The target was a bacterial rhodanese-related sulfurtransferase.

Target sequence: MSWLINWYKNQCDGDWEHCYGVRISSLDNPGWRLSVSLGETGLESKKFIDIEIERTESDWVHCFIKNRSFEAACGVSNLMEAIEIFRKWVEN

Starting antibody Fv: VH: EVQLVESGPSLVKPSQTLSLTCSVTGDLIGRYVWNWIRKFPGNKLEFMGYISPKGYTLYKPSLKSRISITRDTSKNQYFLQLNSVTAEDTATYYCAREPPIDSSDIDGILYWGQGTSVTVSS VL: DIQMTQTTSSLSASLGDGITISCRASQDINKRLNWYQQKPDGTVKLLIYYASNLASGVPSRFSGSGSGTDYSLTISNLEQEDIATYFCQQFYDYIYTFGGGTKLEIK

The predicted pose of the binder on its target:
């Protein structure tokens, strides 16, 4: 979580945060959705290989790029795992 | 509702700069990704590049040394410049718009202009 | 560059028939593939996005399928208005590339 907060702060320049953003919401699966805008961050051209991890009905993470955003859907306990997948991708 | 109209010269001499304008009505250009795409004789389509809401540009690598995409938000227009043209740049040029950023589940080039034909010949 | 190949450059079919247009990518593009229709008057429309999703206002007789490197556009119950050239396009990266097109004629 701290890493994502700092990443978001580094994108904010008085303009980016008015066009783009980070969204975290609940899903009725149940679970979480994470959406991180990549537009004009230097990451929009970076390749991402889709991740589909299904361990149990309640322990799962799906990550992909769509419309210049990092998109993740996950189980109720997997939000930090989704954030870690994003961090590893950004830093490698 | 959204309309894109390409304008510029239909004939350009070799070694000169091709300059095209896309005039947009029905929406503001500062909210979208705007493309330039061209169609060669023989019906091959080529993505040339795009400009994003804050002015970030992405260019096809083979064109990067001679292409420039810019915009004028006050006129609701964006532009293509292609330097040092040759006969191989003869094509129909399209401006095009992608879906709204972060608010659409559609991924693709939604609105295309009618195209403008450009011949590079001496 | 990811190369997109449509091996069939033209097709001829009768009204009411079904046809399938193939598109192959030079690498796995994980369904990041769109289909466009260009009418004879030059107008271009998005038909299918993300390999299989029908764009708004597109008749249900159009459908898309495929995964990995191999993709298809299917048109059932062909109508006169379907005379056009059809292009596939990858967006696996944002240096988009297009297939060579398949021209459909109705006899």
């Amino acid at each position: 979580m701290s890493w994502l907060i700092n990443w978001y702060k580094n994108q904010c320049d008085g303009d980016w945060e008015h066009c783009y953003g980070v969204r975290i919401s609940s899903l009725d699966n149940p679970g979480w959705r994470l959406s991180v805008s990549l537009g004009e961050t230097g990451l929009e051209s970076k390749k991402f290989i889709d991740i589909e991890i299904e361990r149990t009905e309640s322990d799962w993470v799906h990550c992909f790029i769509k419309n210049r955003s990092f998109e993740a859907a996950c189980g109720v306990s997997n939000l930090m795992e989704a954030i870690e997948i994003f961090r590893k991708w950004v830093e490698n | 509702e959204v309309q894109l109209v390409e304008s510029g010269p239909s004939l350009v001499k070799p070694s000169q700069t091709l300059s095209l304008t896309c005039s947009v009505t029905g929406d503001l250009i500062g909210r979208y990704v705007w493309n330039w795409i061209r169609k060669f004789p023989g019906n091959k389509l080529e993505f040339m590049g795009y400009i994003s809401p804050k002015g970030y540009t992405l260019y096809k690598p083979s064109l990067k040394s001679r292409i420039s995409i810019t915009r004028d938000t006050s006129k609701n227009q964006y532009f293509l410049q292609l330097n040092s043209v040759t006969a191989e740049d003869t094509a129909t040029y399209y401006c095009a718009r992608e879906p709204p950023i972060d608010s659409s589940d559609i991924d693709g080039i939604l609105y295309w202009g009618q195209g403008t034909s450009v011949t590079v010949s001496s | 560059d990811i190369q997109m190949t449509q091996t069939t450059s033209s097709l001829s079919a009768s009204l009411g028939d079904g046809i399938t247009i193939s598109c192959r990518a030079s690498q796995d593009i994980n369904k990041r593939l769109n289909w466009y229709q260009q009418k004879p008057d030059g107008t271009v429309k998005l038909l299918i996005y993300y390999a299989s999703n029908l764009a708004s206002g597109v008749p249900s007789r159009f459908s898309g399928s495929g995964s990995g490197t191999d993709y298809s556009l299917t048109i059932s119950n062909l109508e006169q208005e379907d005379i056009a050239t059809y292009f596939c396009q990858q967006f696996y990266d944002y240096i988009y590339t297009f297939g060579g097109g398949t021209k459909l004629e109705i006899k």

Every structure and outcome described here was predicted by a model, and none was measured in the laboratory.

## Mutant 1: HC 33, 54 and 56

We began with HC Val33Tyr/Lys54Arg/Tyr56Lys. (HC and LC mark the binder's heavy and light chains, each numbered sequentially; unmarked residues are the target's.) HC Val33 rested against Arg68, and HC Tyr56 against Glu40 and Glu44. HC Lys54 formed a salt bridge with Asp13 and touched Asp15, Trp16 and Glu40.

Predicted affinity was higher, and this became the parent sequence. HC Tyr33 kept the Arg68 contact and hydrogen-bonded to Tyr20, while HC Arg54 bridged Asp13, Asp15 and Glu40. HC Lys56 held Glu40 but left Glu44. Arginine's broad, positively charged end probably suited this acidic cluster, although no substitution was tested alone.

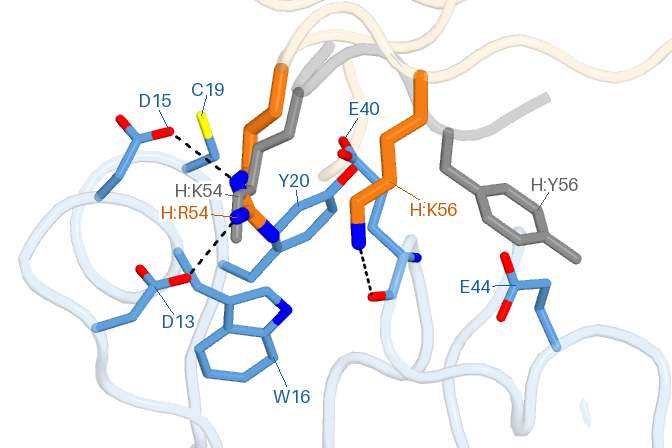
HC Lys54Arg/Tyr56Lys near Asp13, Asp15, Glu40 and Glu44, with old side chains gray, new ones orange and target residues blue. These views use one predicted model apiece and draw its polar contacts as dashes; the text counts only contacts that most of the models share.

## Mutant 2: HC 98, LC 32 and 96

Next came HC Glu98Arg with LC Arg32Leu/Tyr96Arg. HC Glu98 had formed a salt bridge with Arg68, to which LC Tyr96 hydrogen-bonded. LC Arg32 had paired with Asp50 and bonded to the Ile65 backbone.

The calculation strongly disfavored this mutant and found no reliable binding pose. Surrounding Arg68 with positive charges probably caused repulsion, and leucine could not replace the pairing with Asp50.

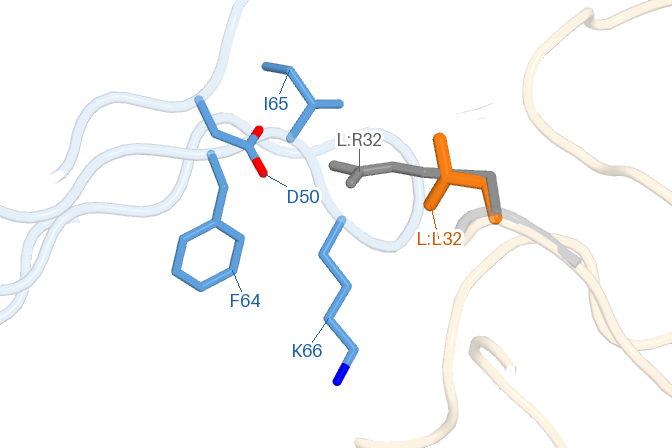
LC Arg32Leu near Asp50 and Ile65, overlaid on the parent's pose.

## Mutant 3: HC 53, LC 32 and 96

HC Pro53Met was combined with LC Arg32Lys/Tyr96Phe. The proline had only grazed Cys19, Tyr20 and Glu40; LC Arg32 had held Asp50 and Ile65, and LC Tyr96 had held Arg68.

Predicted affinity hardly moved, so the parent sequence stayed. HC Met53 packed against Cys19 and Tyr20, but HC Ile101 lost those contacts. LC Lys32 gave up the salt bridge and LC Phe96 the hydrogen bond, while HC Tyr50 gained bonds to Glu44 and Arg68. Gains and losses may have cancelled.

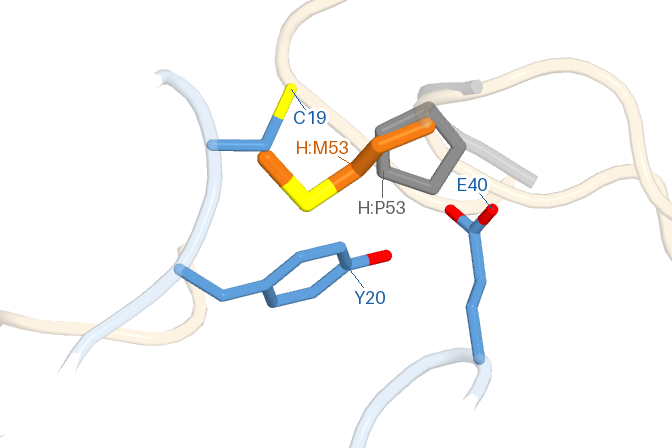
HC Pro53Met beside Cys19, Tyr20 and Glu40.

## Mutant 4: HC 104

HC Ser104Glu replaced a serine that hydrogen-bonded to the target's Arg33 and, through its backbone, to Lys66.

The mutant matched the parent sequence in silico and was not kept. The glutamate formed a salt bridge with Arg33, but that attraction may only have repaid the cost of stripping water from the charges.

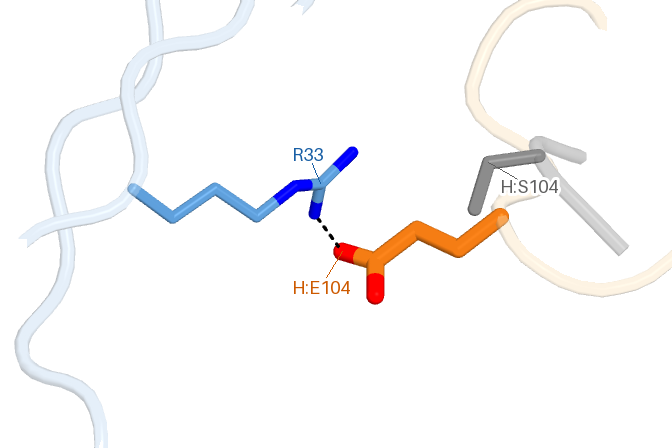
HC Ser104Glu beside the target's Arg33.

## Mutant 5: HC 33 and 100

HC Tyr33Asn/Pro100Ser changed the tyrosine touching Tyr20 and Arg68, and a proline whose backbone bonded to Asn67.

The pair was predicted to impair binding. HC Ser100 preserved the backbone bond, and HC Asn33 still touched Arg68 but made no bond to Tyr20. Asparagine's shorter reach, or a looser loop without proline, could have been responsible.

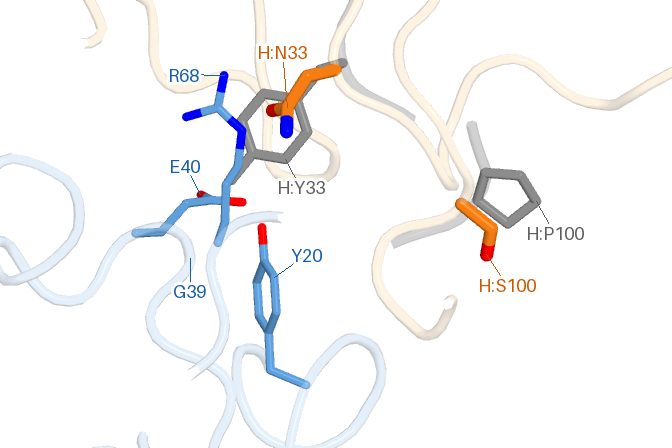
HC Tyr33Asn/Pro100Ser with Tyr20, Glu40 and Arg68.

## Mutant 6: HC 101

HC Ile101Trp enlarged a side chain that lay against Cys19 and Tyr20.

Predicted affinity was lower. Yet the tryptophan bonded to the Cys19 backbone and spread across Tyr20, Gly21, Val22, Ser35 and Ser37. Elsewhere, HC Ser103 lost its backbone bond to Asn67, and HC Arg31 its bond to His18. Accommodating the large ring may have disturbed the neighboring loops.

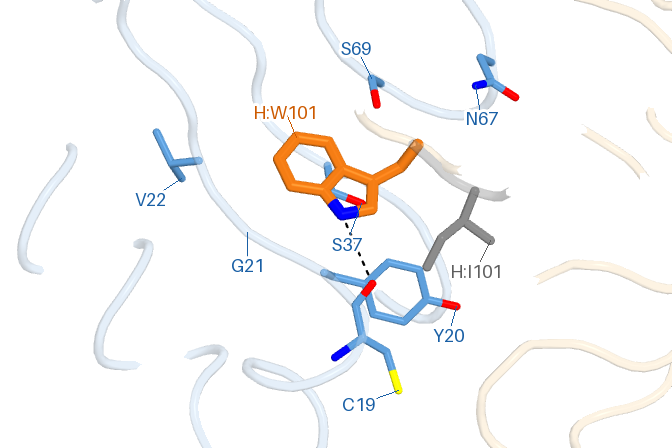
HC Ile101Trp among Cys19, Tyr20, Gly21, Val22 and Ser37.

## Mutant 7: HC 33 and 107

HC Tyr33Phe/Asp107Thr removed the hydroxyl that bonded to Tyr20 and an aspartate that bonded to the Asn67 backbone.

This mutant underperformed in silico. HC Phe33 retained only the Arg68 packing, and HC Thr107 touched Lys66 instead of Asn67. HC Arg54 also lost its salt bridge to Glu40. The missing hydroxyl was a plausible cause, but its effect could not be separated from the aspartate's.

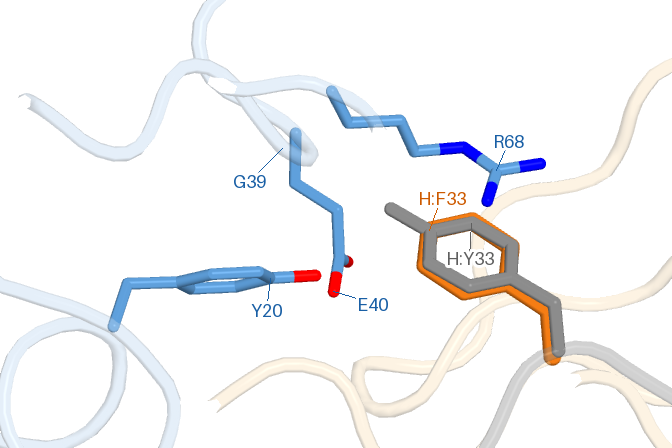
HC Tyr33Phe near Tyr20 and Arg68.

## Mutant 8: HC 33, 52 and 98

In HC Tyr33Gly/Ser52Asp/Glu98Tyr, the outgoing tyrosine and glutamate had both contacted Arg68, and the serine had hydrogen-bonded to Glu40.

Predicted affinity was far lower, with no dependable model of the complex. The substitutions probably dismantled the support around Arg68 while placing a negative charge beside Glu40.

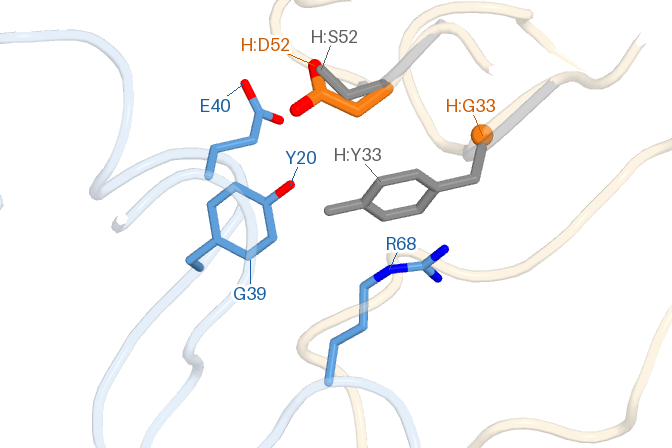
HC Tyr33Gly/Ser52Asp near Tyr20, Glu40 and Arg68, overlaid on the parent's pose.

## Mutant 9: HC 31, 56 and 101

HC Arg31Lys/Lys56Ser/Ile101Val altered residues that contacted, respectively, the His18 backbone, Glu40, and Cys19 with Tyr20.

The calculation showed no clear preference, and the parent sequence was retained. HC Lys31 made no lasting contact, HC Ser56 hydrogen-bonded to Glu40, and HC Val101 kept Tyr20 while HC Pro53 picked up Cys19. Apparently neither the His18 bond nor the charge at HC 56 was essential.

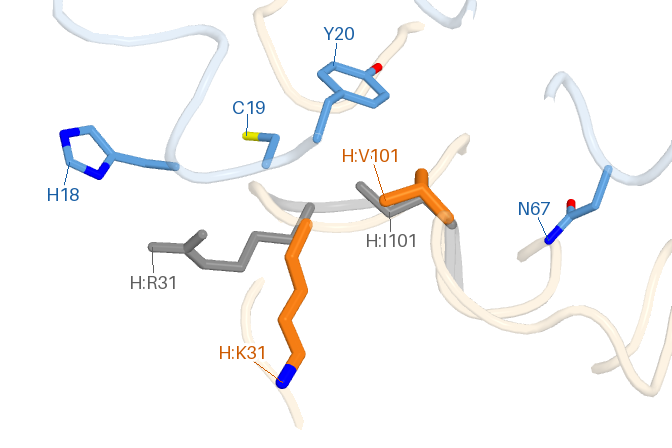
HC Arg31Lys/Ile101Val beside His18, Cys19 and Tyr20.

## Mutant 10: HC 33 and 56

HC Tyr33Gln/Lys56Tyr replaced the ring contacting Tyr20 and Arg68, and restored the original tyrosine where lysine had touched Glu40.

The combination was predicted to impair binding severely, and its placement was uncertain. Since the starting design had accommodated HC Tyr56, suspicion fell more on the glutamine, though it was not isolated.

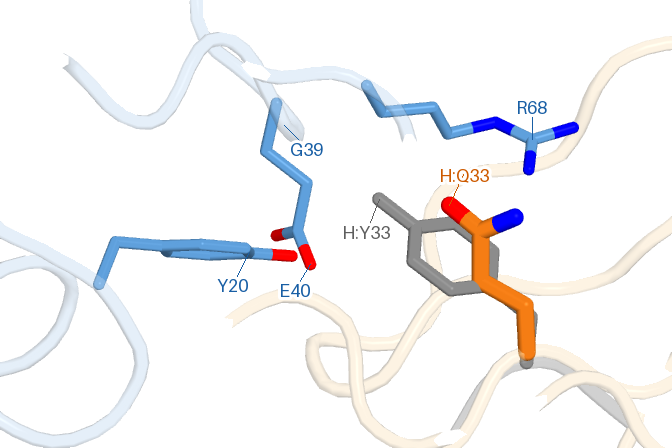
HC Tyr33Gln with Tyr20, Glu40 and Arg68.

## Mutant 11: HC 33

HC Tyr33Trp changed only the tyrosine that bonded to Tyr20 and leaned on Arg68.

It was disfavored by the calculation. Tryptophan packed against Glu40 and Arg68 but lacked the Tyr20 bond, and HC Pro100 lost its backbone bond to Asn67. Together with mutant 7, this suggested that an aromatic ring alone was insufficient, and that tyrosine's size and hydroxyl fitted the site.

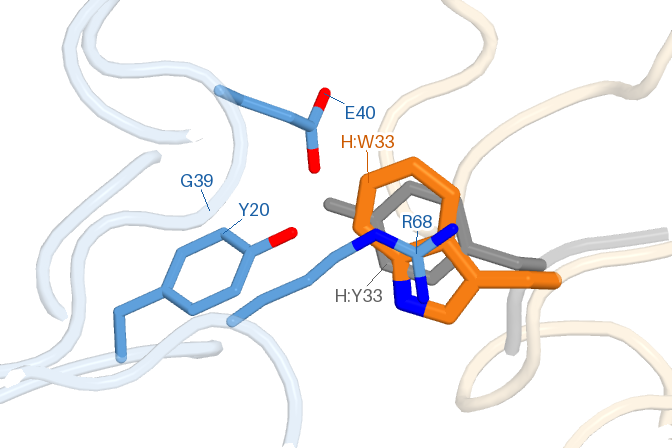
HC Tyr33Trp near Tyr20, Glu40 and Arg68.

## Mutant 12: LC 94

LC Tyr94Gln exchanged a ring lying against Glu44 and Arg68 for a flexible amide.

Predicted affinity was essentially unchanged, and the substitution was not adopted. The glutamine touched Ser45 instead, while HC Tyr33 gained a hydrogen bond to Glu44, perhaps compensating for the lost packing.

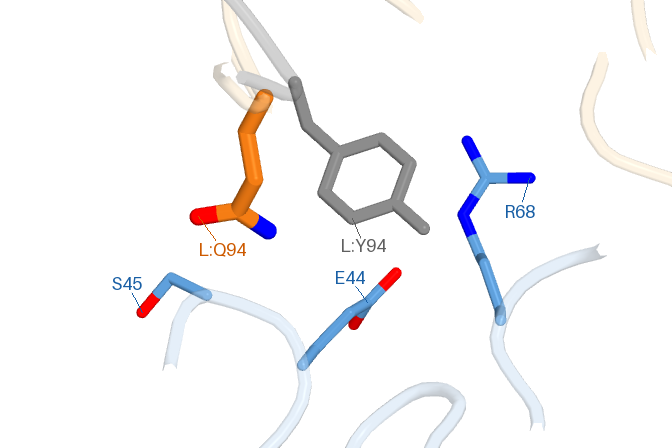
LC Tyr94Gln beside Glu44, Ser45 and Arg68.

## Mutant 13: HC 50 and 54, LC 30

HC Tyr50Gln/Arg54Gln came with LC Asn30Val. HC Tyr50 had brushed Arg68, HC Arg54 had bridged Asp13, Asp15 and Glu40, and LC Asn30 had hydrogen-bonded to Asp50.

The mutant underperformed badly in silico, leaving no trustworthy contacts to inspect. Losing the positive charge facing the acidic cluster seemed the likeliest cause, though the other substitutions may have contributed.

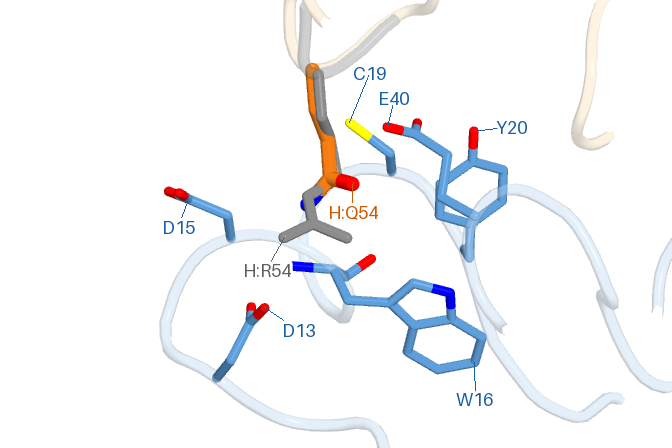
HC Arg54Gln with Asp13, Asp15, Trp16 and Glu40.

## Mutant 14: HC 33 and 54

HC Tyr33Asp/Arg54Ile replaced both the tyrosine at Tyr20 and Arg68 and the arginine in the acidic cluster.

Predicted affinity fell sharply, and no convincing pose emerged. Isoleucine could form no salt bridges, while aspartate probably brought an unwelcome negative charge close to Glu40.

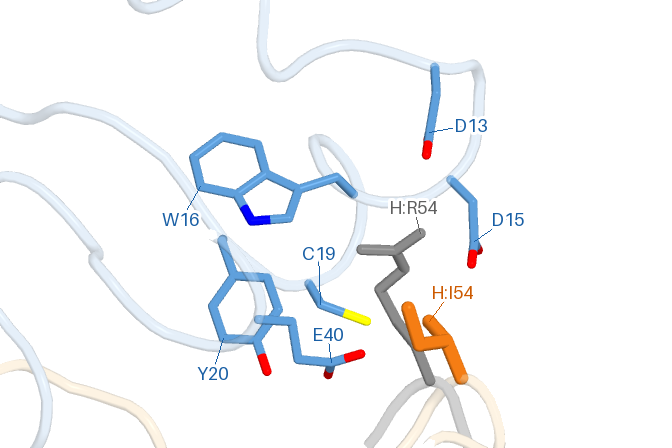
HC Arg54Ile near Asp13, Asp15 and Glu40, overlaid on the parent's pose.

## Mutant 15: HC 52, LC 30

HC Ser52Gly and LC Asn30Tyr replaced side chains that hydrogen-bonded to Glu40 and Asp50, respectively.

This mutant outperformed the parent sequence in silico and took its place. LC Tyr30 packed against Ile49. HC Gly52 scarcely met Glu40, but the backbones of HC Gly55 and HC Lys56 now bonded to it, although HC Arg54 lost its salt bridge there. Glycine may have let the loop settle around Glu40 while tyrosine covered a hydrophobic spot; either could have supplied the gain.

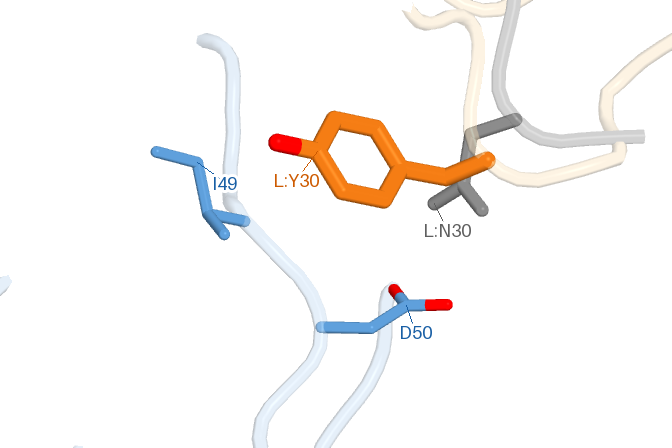
LC Asn30Tyr beside Ile49 and Asp50.

## Mutant 16: HC 33 and 52

Then came HC Tyr33Leu/Gly52Leu. In the new parent sequence, the tyrosine bonded to Tyr20, Glu44 and the Glu40 backbone and packed against Arg68, while the glycine lightly touched Glu40.

The calculation heavily disfavored the pair and could not place the antibody with confidence. Leucine offered none of the tyrosine's side-chain hydrogen bonds, and at HC 52 it probably crowded Glu40.

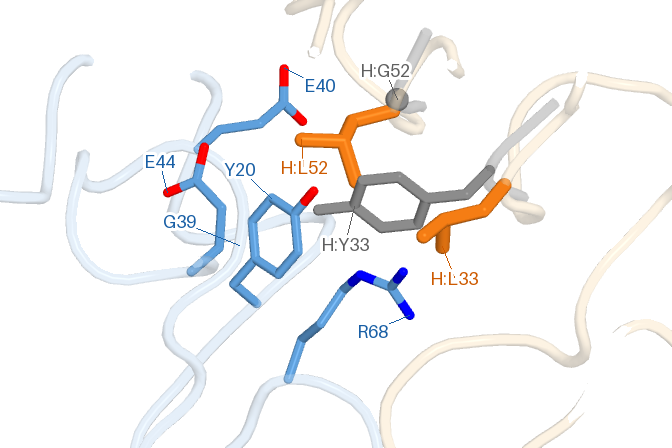
HC Tyr33Leu/Gly52Leu with Tyr20, Glu40, Glu44 and Arg68.

## Mutant 17: LC 95

LC Ile95Lys changed a residue that had no persistent contact with the target.

It was predicted to improve binding greatly and became the parent sequence. The lysine itself only skimmed Ser45, but new hydrogen bonds joined LC Gln27 to Lys47, the LC Asp93 backbone to Ser45, and LC Tyr94 to the Asn67 backbone. LC Asp93 lost its salt bridge with Lys47. The lysine's own contact did not explain so large a gain; a loop adjustment or longer-range attraction to the acidic surface might have.

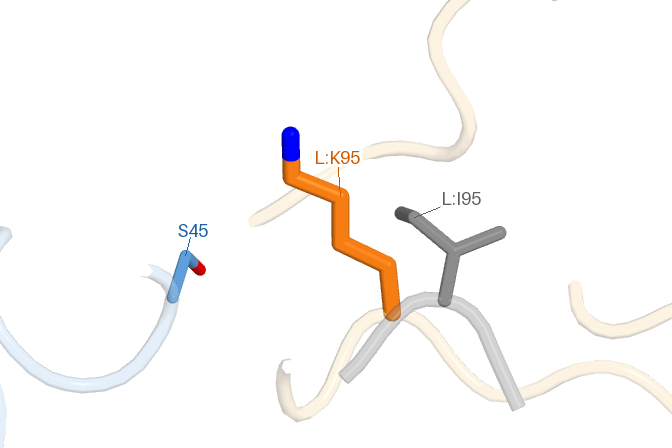
LC Ile95Lys beside Ser45.

## Mutant 18: HC 54, 101 and 107

HC Arg54Asn/Ile101Phe/Asp107Leu replaced the arginine bridging Asp13 and Asp15, the isoleucine against Cys19 and Tyr20, and the aspartate bonded to the Asn67 backbone.

Predicted affinity was much lower, and the pose was unresolved. The result echoed earlier mutants that removed the arginine's charge, enlarged HC 101 or replaced HC Asp107, so several penalties may have combined.

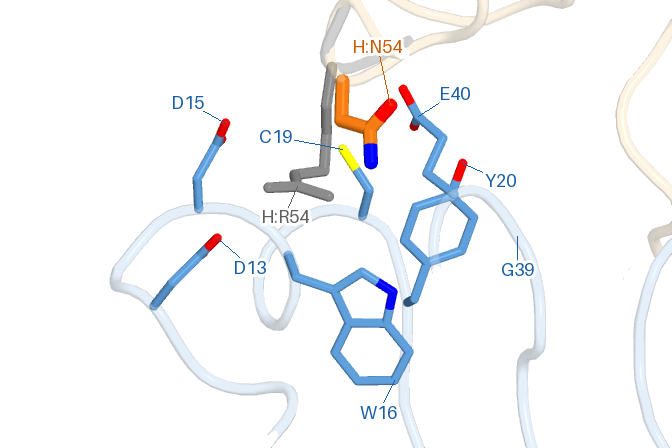
HC Arg54Asn near Asp13, Asp15, Trp16 and Glu40, overlaid on the parent's pose.

## What the predictions favored

The best design was mutant 17, carrying HC Val33Tyr/Ser52Gly/Lys54Arg/Tyr56Lys and LC Asn30Tyr/Ile95Lys. Its predicted affinity was far higher than the starting design's, and its interface was modelled with confidence.

Final sequence: VH: EVQLVESGPSLVKPSQTLSLTCSVTGDLIGRYYWNWIRKFPGNKLEFMGYIGPRGKTLYKPSLKSRISITRDTSKNQYFLQLNSVTAEDTATYYCAREPPIDSSDIDGILYWGQGTSVTVSS VL: DIQMTQTTSSLSASLGDGITISCRASQDIYKRLNWYQQKPDGTVKLLIYYASNLASGVPSRFSGSGSGTDYSLTISNLEQEDIATYFCQQFYDYKYTFGGGTKLEIK

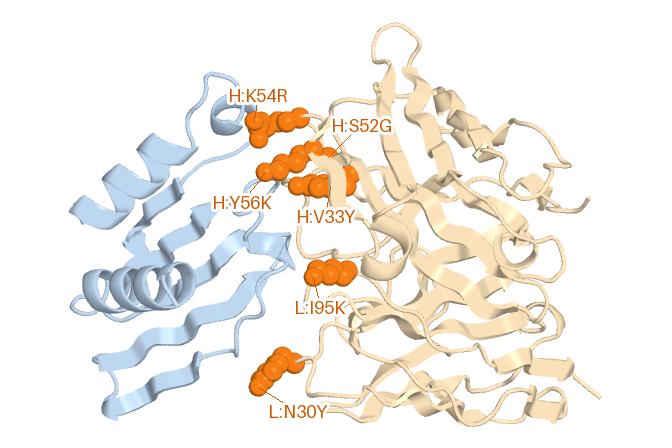
The whole final complex, with the target pale blue, the binder pale orange and side chains that differ from the start as orange spheres.

On the heavy chain, the predictions favored tyrosine at HC 33, packing against Arg68 and bonding to Tyr20, and arginine at HC 54, facing Asp13 and Asp15. The favored designs also kept HC Glu98 paired with Arg68 and HC Asp107 against Asn67. A modest aliphatic side chain suited HC 101, and glycine at HC 52 accompanied backbone bonding to Glu40.

On the light chain, lysine at LC 95 gave the only predicted gain traceable to a single substitution. Tyrosine at LC 30 covered Ile49, and LC Arg32 paired with Asp50. LC 94, like HC 104, tolerated the polar replacement tried there.

The calculations argued against tryptophan at HC 33 or HC 101. With less certainty, because the substitutions came in groups, they also argued against other replacements of HC Tyr33, a neutral residue at HC 54, bulk or negative charge at HC 52, and positive charges around Arg68.